Shaping a nanobody to a Bacillota transposase

How does a binder cover a surface that is greasy and polar at once? The site on this target, a transposase from Bacillota (possibly just one domain of it), consists of helices and short loops where leucines and tyrosines lie among amides, charged groups and exposed backbone. A binder has to bury the nonpolar parts while finding partners for the polar groups it cuts off from water.

Target sequence: MAKYSPEFKLHVVNEYLQGTLGYRLLAKKYQMSSPSPIKDWVRQYDQNGKSGLEPKENQGYTGEFKLNVLNSMKAPGASYSQTAIHFGISETGTIANWNAILLKEGGRGII

Starting nanobody: QVQLQESGGGLVQAGGSLTLSCAVSGLTLSTSIIGWFRQAPGKEREFVAAINGDIDSTYYTDSVKGRFTISRDNAKNTVFLQMNSLKPEDTAVYYCAANGRGRELRVRELESYAYWGQGTQVTVSS

The predicted pose of the binder on its target:
């Protein structure tokens, strides 16, 4: 379950990059119970840039592939399970998450 | 290897403008953090501005906000510092620098930067 959006994580990481607040104060500012997630996000960002802040199931797939998968869901009778099997995706939640992003943010959010 | 080379420094009267360039090789600007620092005689090297190419964010020290603009040209792999309304207090050697992997990710901190240019002198006369 993704508790924080990639957009929020990136916002907090960018504020950390600014250098005005440390982990503890950032956690306090955003009413988080612990600075540990922020430390993880900074490490993930250091390793992989902004793509490192995306949900794990979204990493390693191209935007074109994701859109192809979602376009196949437009067919009558399509299901997340059958689509996942067809495209070799191990978890149906991955496709559901892509569809939620598409509905909220359009194709730009998927890429 | 990573190399940075500054250019565009010189002598200018107060109120004037200069554009500094930082030619970068061995790094891709769209995934790099590039900063400008300056060092006046007898003073510590200090942060001026930075650009994070990954997220298109820019950062400025308070004394240059509204006067200096950092930008990049990915095709030329070059970062620019446009300096307007220059003051005698801006007189310094200006250095460009690039963040190193595994370094601290605080753009204002010298320790965040692993690669440095040789510097270019900017002198602002009264």
């Amino acid at each position: 379950m993704a508790k924080y959006s990639p957009e929020f994580k990136l916002h907090v990481v960018n504020e950390y990059l600014q250098g005005t607040l440390g982990y503890r104060l950032l956690a306090k500012k955003y009413q988080m119970s612990s600075p540990s997630p922020i430390k993880d996000w900074v490490r993930q960002y250091d390793q992989n840039g902004k793509s490192g802040l995306e949900p794990k199931e979204n990493q390693g797939y191209t935007g074109e592939f994701k859109l192809n998968v979602l376009n196949s869901m437009k067919a009558p009778g399509a299901s997340y399970s059958q689509t996942a099997i067809h495209f070799g995706i191990s978890e149906t939640g991955t496709i559901a998450n892509w569809n939620a992003i598409l509905l909220k943010e359009g194709g730009r959010g998927i890429i | 290897q990573v190399q940075l080379q500054e250019s565009g420094g010189g002598l200018v009267q107060a109120g004037g403008s200069l554009t500094l360039s930082c030619a970068v090789s061995g790094l891709t600007l769209s995934t790099s953090i590039i900063g400008w620092f300056r060092q006046a005689p007898g003073k510590e090297r200090e942060f001026v501005a930075a650009i994070n190419g990954d997220i298109d964010s820019t950062y400025y020290t308070d004394s240059v906000k509204g006067r200096f603009t950092i930008s990049r040209d990915n095709a030329k792999n070059t970062v620019f510092l446009q300096m307007n309304s220059l003051k005698p207090e801006d007189t310094a050697v200006y250095y460009c620098a690039a963040n190193g992997r595994g370094r601290e990710l605080r753009v204002r901190e010298l320790e965040s930067y692993a690669y440095w240019g040789q510097g270019t002198q900017v002198t602002v006369s009264s």

Every structure and outcome here comes from a computer prediction, and none from an experiment. Residues are numbered sequentially along each chain, not by an antibody scheme. Each design is compared with the template, the best design up to that point, which is initially the starting nanobody. All mutations are in the binder, whose CDR2 loop faces target L10, N14, Y45 and K50, while CDR3 lies along target Y16 to L21 and reaches D46.

What happens when I33F in CDR1, S57L in CDR2 and R101S in CDR3 are made together?

Result: The predicted effect is negative. In the template, binder I33 only grazes target L17, S57 hydrogen-bonds to target N14, and R101 has no consistent partner. The mutant cannot be placed reliably on the target, so its contacts are unknown. Leucine cannot make the serine's bond and phenylalanine needs more room, but no single mutation can be blamed.

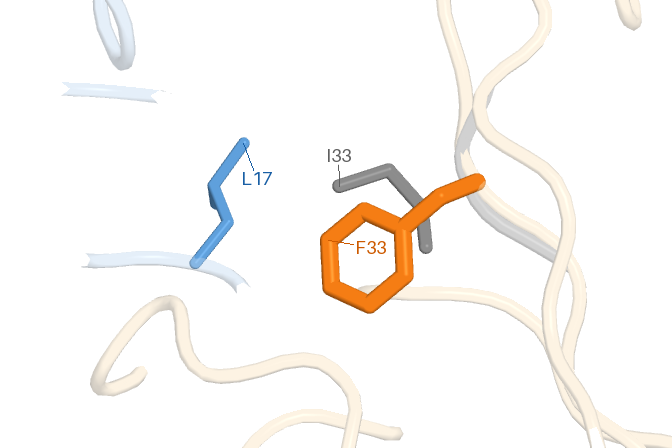
I33F near target L17, overlaid on the template's pose, with the old side chain gray, the new one orange and target residues blue. The close-ups each come from a single predicted structure, whose polar contacts are dashed; the description keeps to bonds found in a majority of the models.

How does L105Y in CDR3 fare?

Result: This design is expected to be a weaker binder. Binder L105 rests against target L17 and D46, and with tyrosine there the binding position becomes uncertain. A long, rigid ring may not fit a space that suits a compact aliphatic side chain.

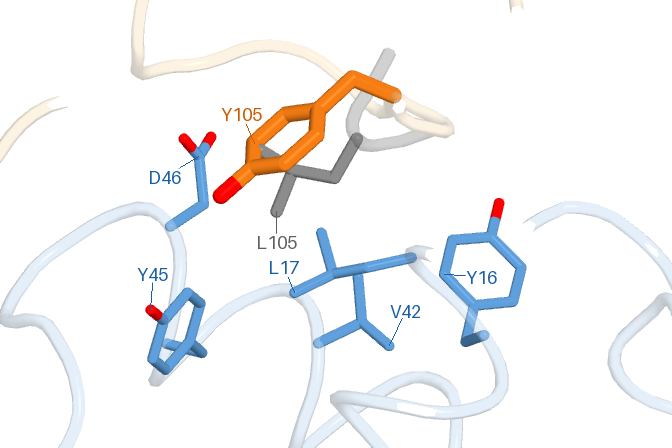
L105Y overlaid on the template's pose, among target Y16, L17, V42, Y45 and D46.

What does D54T in CDR2 do?

Result: It brings a predicted loss. Binder D54 lies against target Y45 and hydrogen-bonds both to that residue and to the backbone of target K50. The threonine design finds no dependable placement. A neutral hydroxyl on a branched side chain probably cannot reproduce the reach and geometry of the carboxylate.

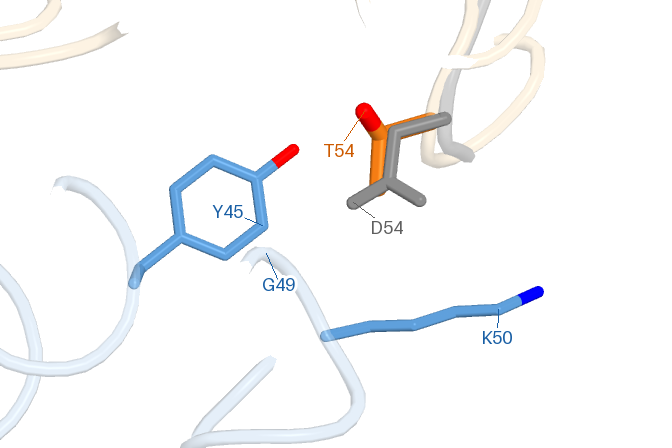
D54T overlaid on the template's pose, beside target Y45, G49 and K50.

What follows from combining I55H in CDR2 with L105V and R108T in CDR3?

Result: The design is inferior by the score. In the template, binder I55 touches target L10 and N14, L105 touches target L17 and D46, and binder R108 lies along target Q18 and bonds to its backbone. The mutations make the first more polar and shorten the others. No clear complex emerges, and the effects cannot be separated.

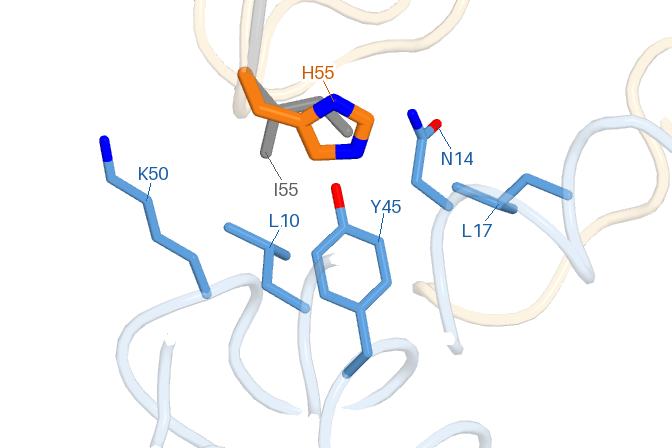
I55H overlaid on the template's pose, with target L10, N14, L17, Y45 and K50.

How does I55Y in CDR2 fare together with R101N and E104W in CDR3?

Result: The predicted effect is negative. Large rings replace binder I55, which sits against target L10 and N14, and binder E104, which hydrogen-bonds to target Y16. R101 has no regular contact to lose. Crowding is plausible, but the mutant's placement is too uncertain to show it.

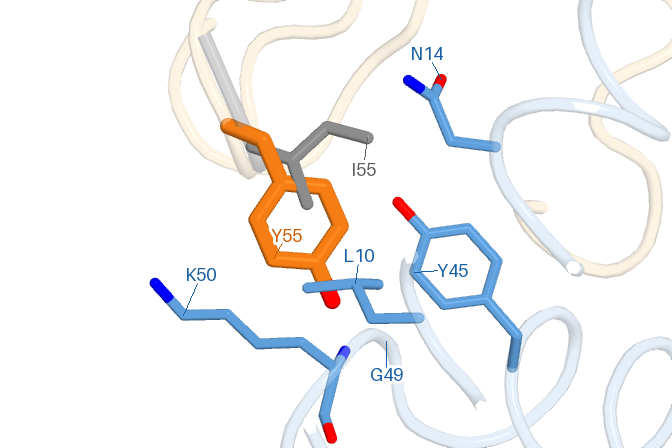
I55Y overlaid on the template's pose, near target L10, N14, Y45 and K50.

What does S57D in CDR2 do?

Result: Weaker binding is expected. Binder S57 hydrogen-bonds to target N14, and the aspartate design has no well-defined position on the target. Serine is small and can donate or accept a hydrogen bond, whereas aspartate is larger, charged and normally only accepts. The spot may need a small side chain, which would also fit the earlier design containing S57L.

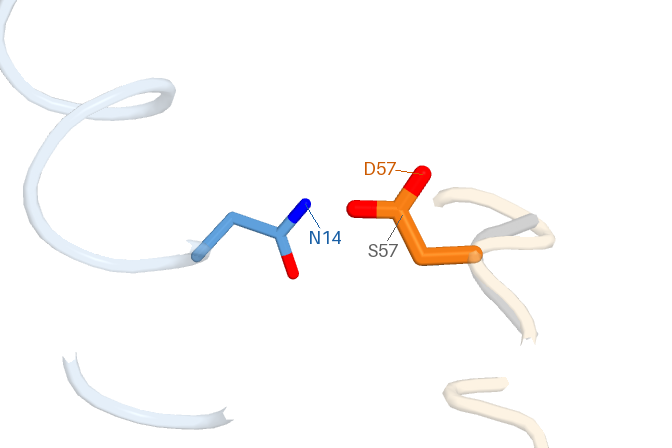
S57D overlaid on the template's pose, next to target N14.

What happens with I55G in CDR2?

Result: This is a predicted loss. Glycine removes the side chain that covers target L10 and N14, and the complex is no longer modelled with confidence. Because the mutation stands alone, it suggests that binder I55 matters, perhaps by filling nonpolar space and steadying the loop. The designs with histidine or tyrosine here also lost, though they carried other changes.

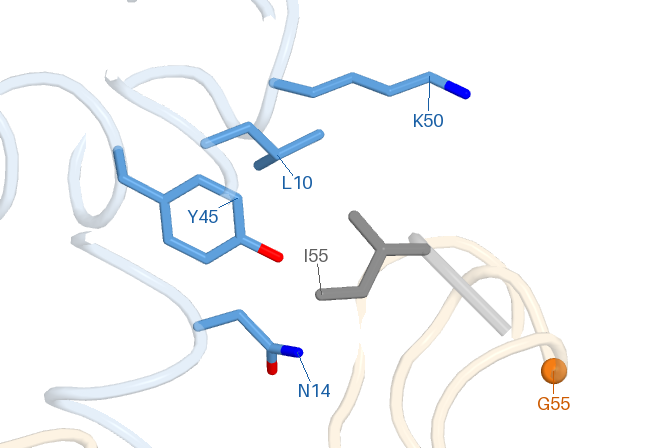
I55G overlaid on the template's pose, facing target L10, N14, Y45 and K50.

How does N52L in CDR2 fare?

Result: By the score, it is inferior. Binder N52 hydrogen-bonds to target Y45, and the leucine design yields no trustworthy arrangement. Leucine is close to asparagine in size but has no polar group, so the missing bond is a likely cause.

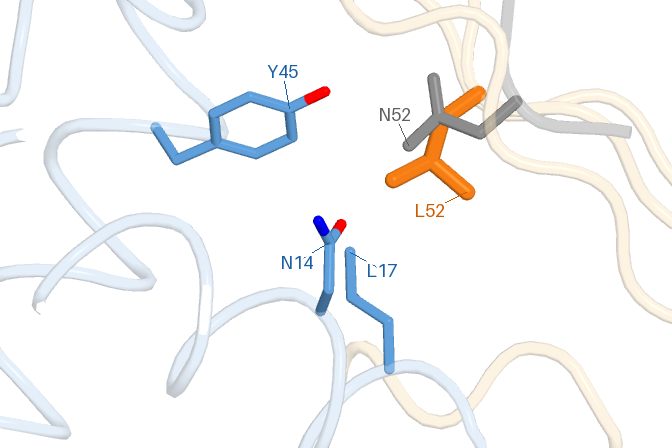
N52L with target N14, L17 and Y45.

What comes of D54S in CDR2 with E104V and R106H in CDR3?

Result: The design is expected to be a weaker binder, and its placement is unresolved. All the replaced residues make hydrogen bonds in the template: binder D54 to target Y45 and the K50 backbone, E104 to target Y16, and R106 to the backbone of target G19 and L21. Arginine is well suited to reaching backbone carbonyls, and histidine is much shorter, but any of these changes could be responsible.

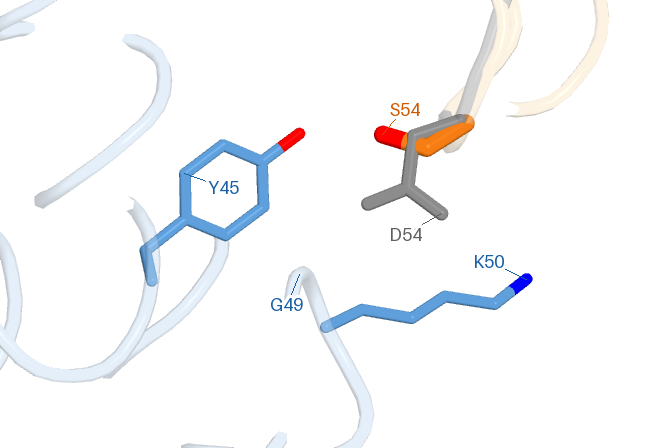
D54S overlaid on the template's pose, beside target Y45, G49 and K50.

What does V107Y in CDR3 do?

Result: The predicted effect is positive, and this design becomes the template. Binder V107 touches target L17 and shares a backbone-to-backbone hydrogen bond with it. Tyrosine keeps both, extends across target Q18 and hydrogen-bonds to target N14. Elsewhere, binder Y59 loses its own bond to N14, and binder R106 gains one to target Y16. The tyrosine seems to suit this mixed surface by offering a ring for packing and a hydroxyl for the amide.

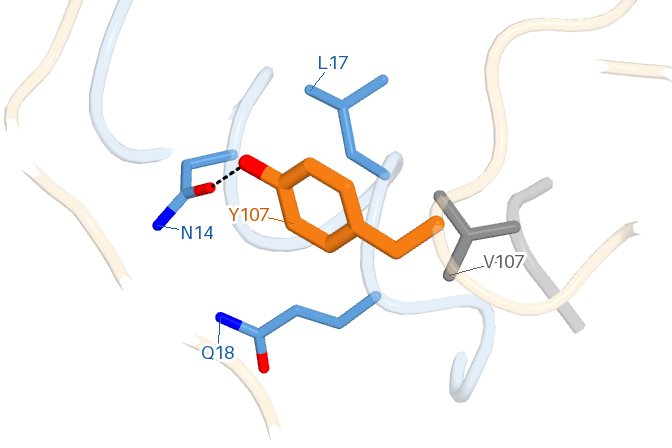
V107Y with target N14, L17 and Q18.

What happens with Y107F at the same position?

Result: There is a large predicted loss. Phenylalanine keeps the ring that lies over target L17 and Q18 but lacks the hydroxyl available to target N14, and the prediction no longer settles on a complex. Valine manages without a hydroxyl, so the problem may be a bulky ring that covers the amide without bonding to it.

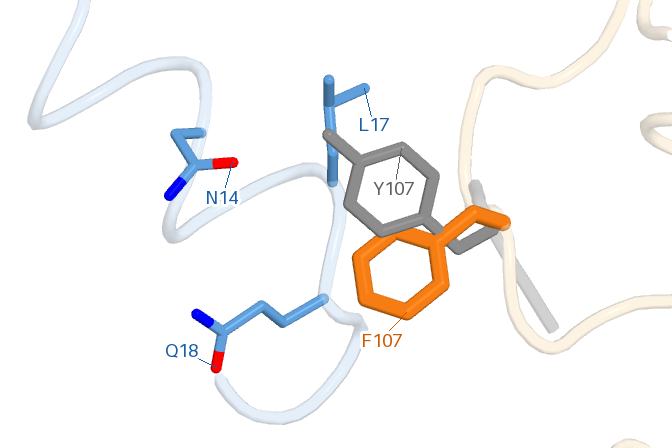
Y107F with target N14, L17 and Q18.

How does D54K in CDR2 fare?

Result: It is expected to be a far weaker binder, with no reliable placement. In the template, binder D54 lies against target Y45 and K50, bonding to the former and to the backbone of the latter. Lysine is longer, cannot accept hydrogen bonds through its charged tip, and would bring positive charge close to K50. With the threonine and serine designs, this points to a preference for the carboxylate.

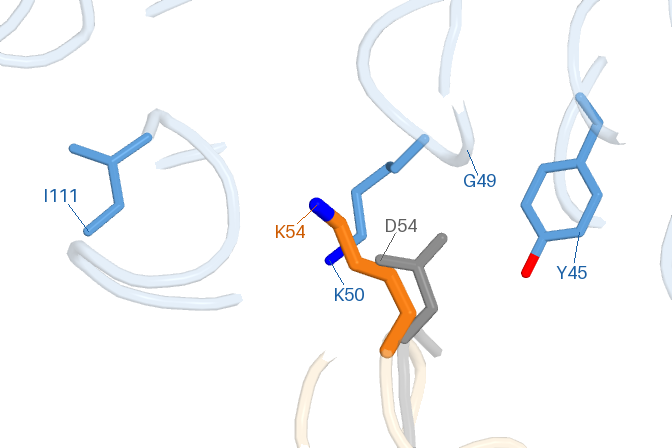
D54K overlaid on the template's pose, near target Y45, G49, K50 and I111.

What does Y107Q in CDR3 do?

Result: The predicted effect is strongly negative, and the binding position is again uncertain. Glutamine could in principle hydrogen-bond to target N14, but it offers little to replace the ring against target L17 and Q18. Position 107 appears to need nonpolar bulk, as valine and tyrosine provide, with a polar tip if it reaches as far as N14.

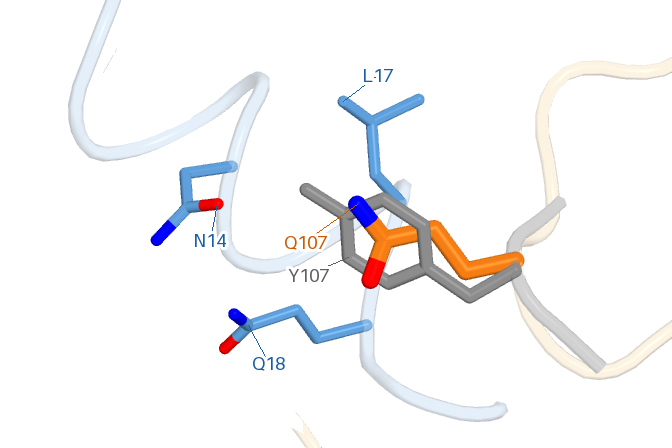
Y107Q with target N14, L17 and Q18.

What happens with Y59A in CDR2?

Result: The score is essentially unchanged, and the template stays. Binder Y59 rests on target Q18, which alanine only brushes. Binder S57 and the backbone of binder T58 pick up hydrogen bonds to Q18, while binder R106 loses its bond to target Y16. These shifts may offset one another, and the ring seems dispensable in this template.

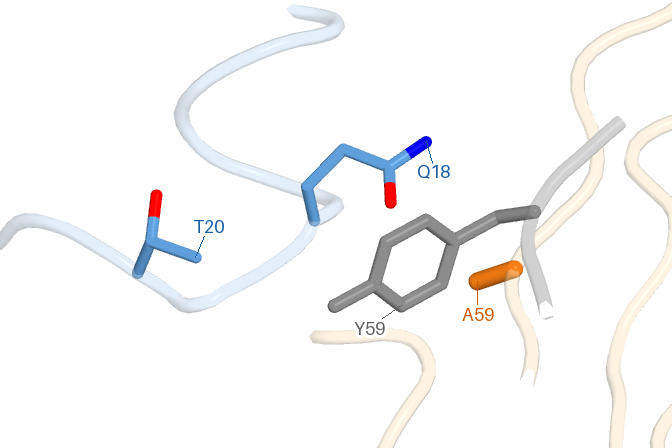
Y59A near target Q18 and T20.

How does D56G in CDR2 fare?

Result: The design is inferior by the score. Neither binder D56 nor the glycine makes a lasting contact with the target, so the contacts do not explain the outcome. Added loop flexibility, or loss of a longer-range attraction to target R108, is possible.

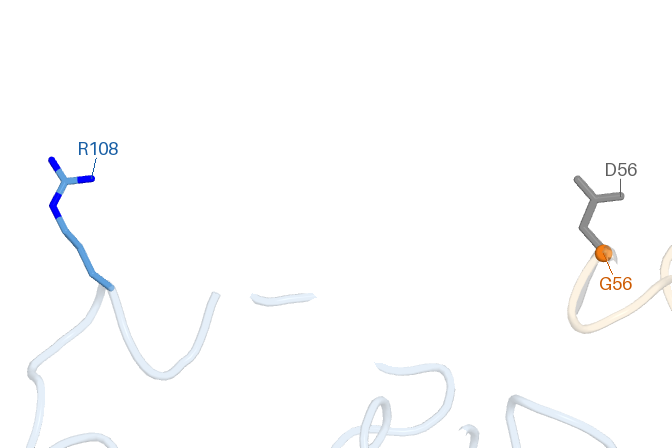
D56G with target R108.

What does Y59L in CDR2 do?

Result: It gives a predicted gain and becomes the template, which now carries V107Y and Y59L. Leucine leans on target Q18 just as tyrosine does, so the contacts offer no clear reason. Since alanine is neutral here, a medium-sized side chain may preserve the packing while fitting more easily than a ring.

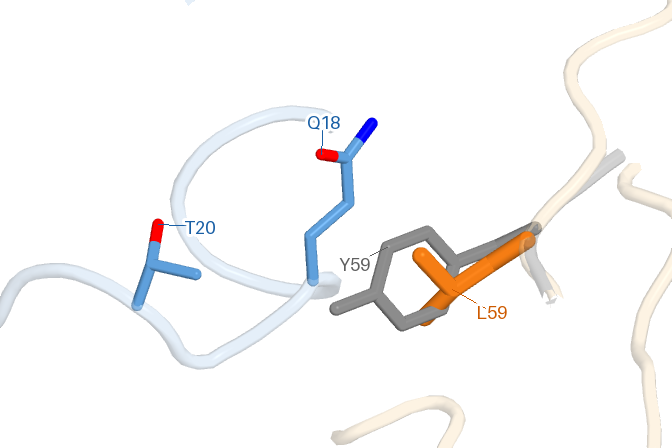
Y59L near target Q18 and T20.

What happens with R103Y in CDR3?

Result: Binding is expected to be weaker. Binder residue 103 hydrogen-bonds to target D46 through its backbone, both before and after the mutation. That unchanged contact cannot account for the loss, though removing a positive charge near the acidic D46 may contribute.

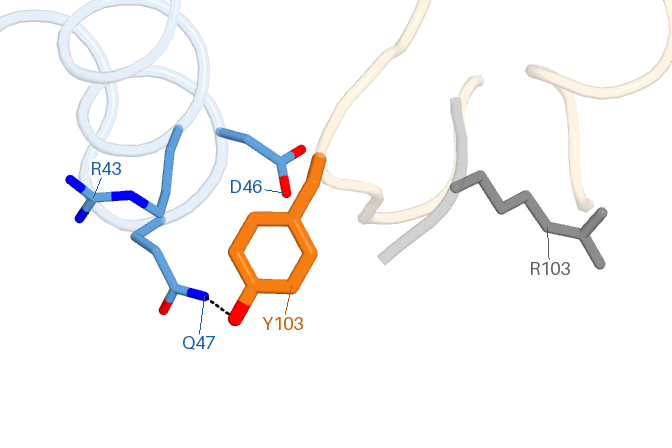
R103Y near target R43, D46 and Q47, with the template overlaid on the new pose.

What comes of N99R, E104T and E111D together in CDR3?

Result: The design is superior by the score and becomes the template. None of the replaced residues has a consistent target contact in the preceding template, and neither do T104 and D111 afterward. Binder R99, however, forms a salt bridge with target D46. Binder R101 also settles against D46, and R106 gains bonds to the backbone of target Y16 and L21. In exchange, R106 gives up its earlier bond to Y16 and its contact with target L17, and binder L105 leaves target Y45. The salt bridge and the more positive loop are plausible reasons, but no design tests these mutations separately.

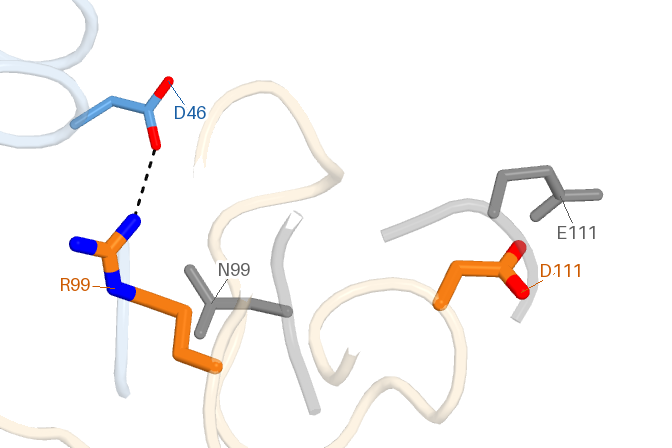
N99R and E111D, with target D46.

This is the best design overall, carrying Y59L, N99R, E104T, V107Y and E111D. It is predicted to be a far stronger binder than the starting nanobody, although its interface is modelled with only moderate confidence.

Final nanobody: QVQLQESGGGLVQAGGSLTLSCAVSGLTLSTSIIGWFRQAPGKEREFVAAINGDIDSTLYTDSVKGRFTISRDNAKNTVFLQMNSLKPEDTAVYYCAARGRGRTLRYRELDSYAYWGQGTQVTVSS

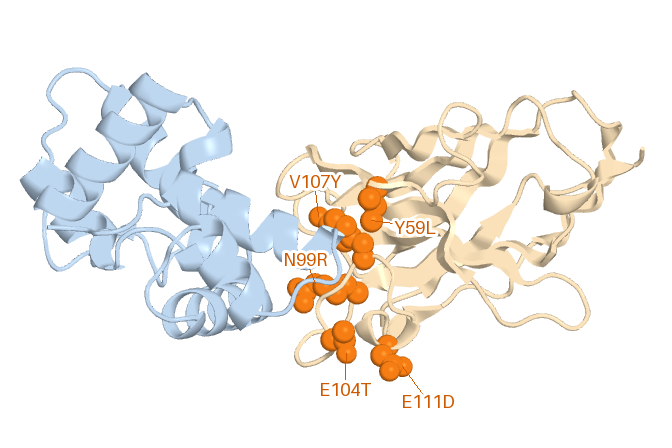
The whole final complex, with the target pale blue, the binder pale orange and side chains that differ from the start as orange spheres.

What does this target want from a binder? Around target N14, L17 and Q18, the predictions favor tyrosine at binder position 107, with both ring and hydroxyl, supported by a small polar serine at 57 and leucine at 59. Target Y45 and K50 are best served by polar partners, asparagine at 52 and aspartate at 54. Aliphatic side chains suit position 55, against target L10 and N14, and position 105, against target L17, V42 and D46. Positive charge near D46 looks helpful, through arginine at 99 and perhaps 103. Binder R106 and R108 bond to the target backbone between Y16 and L21, though neither is tested alone.

The predictions disfavor phenylalanine or glutamine at 107, threonine or lysine at 54, leucine at 52, aspartate at 57, tyrosine at 103 or 105, and glycine at 55 or 56. Overall, they favor keeping the polar contacts of CDR2 and adding bulk or charge where the target offers a matching partner.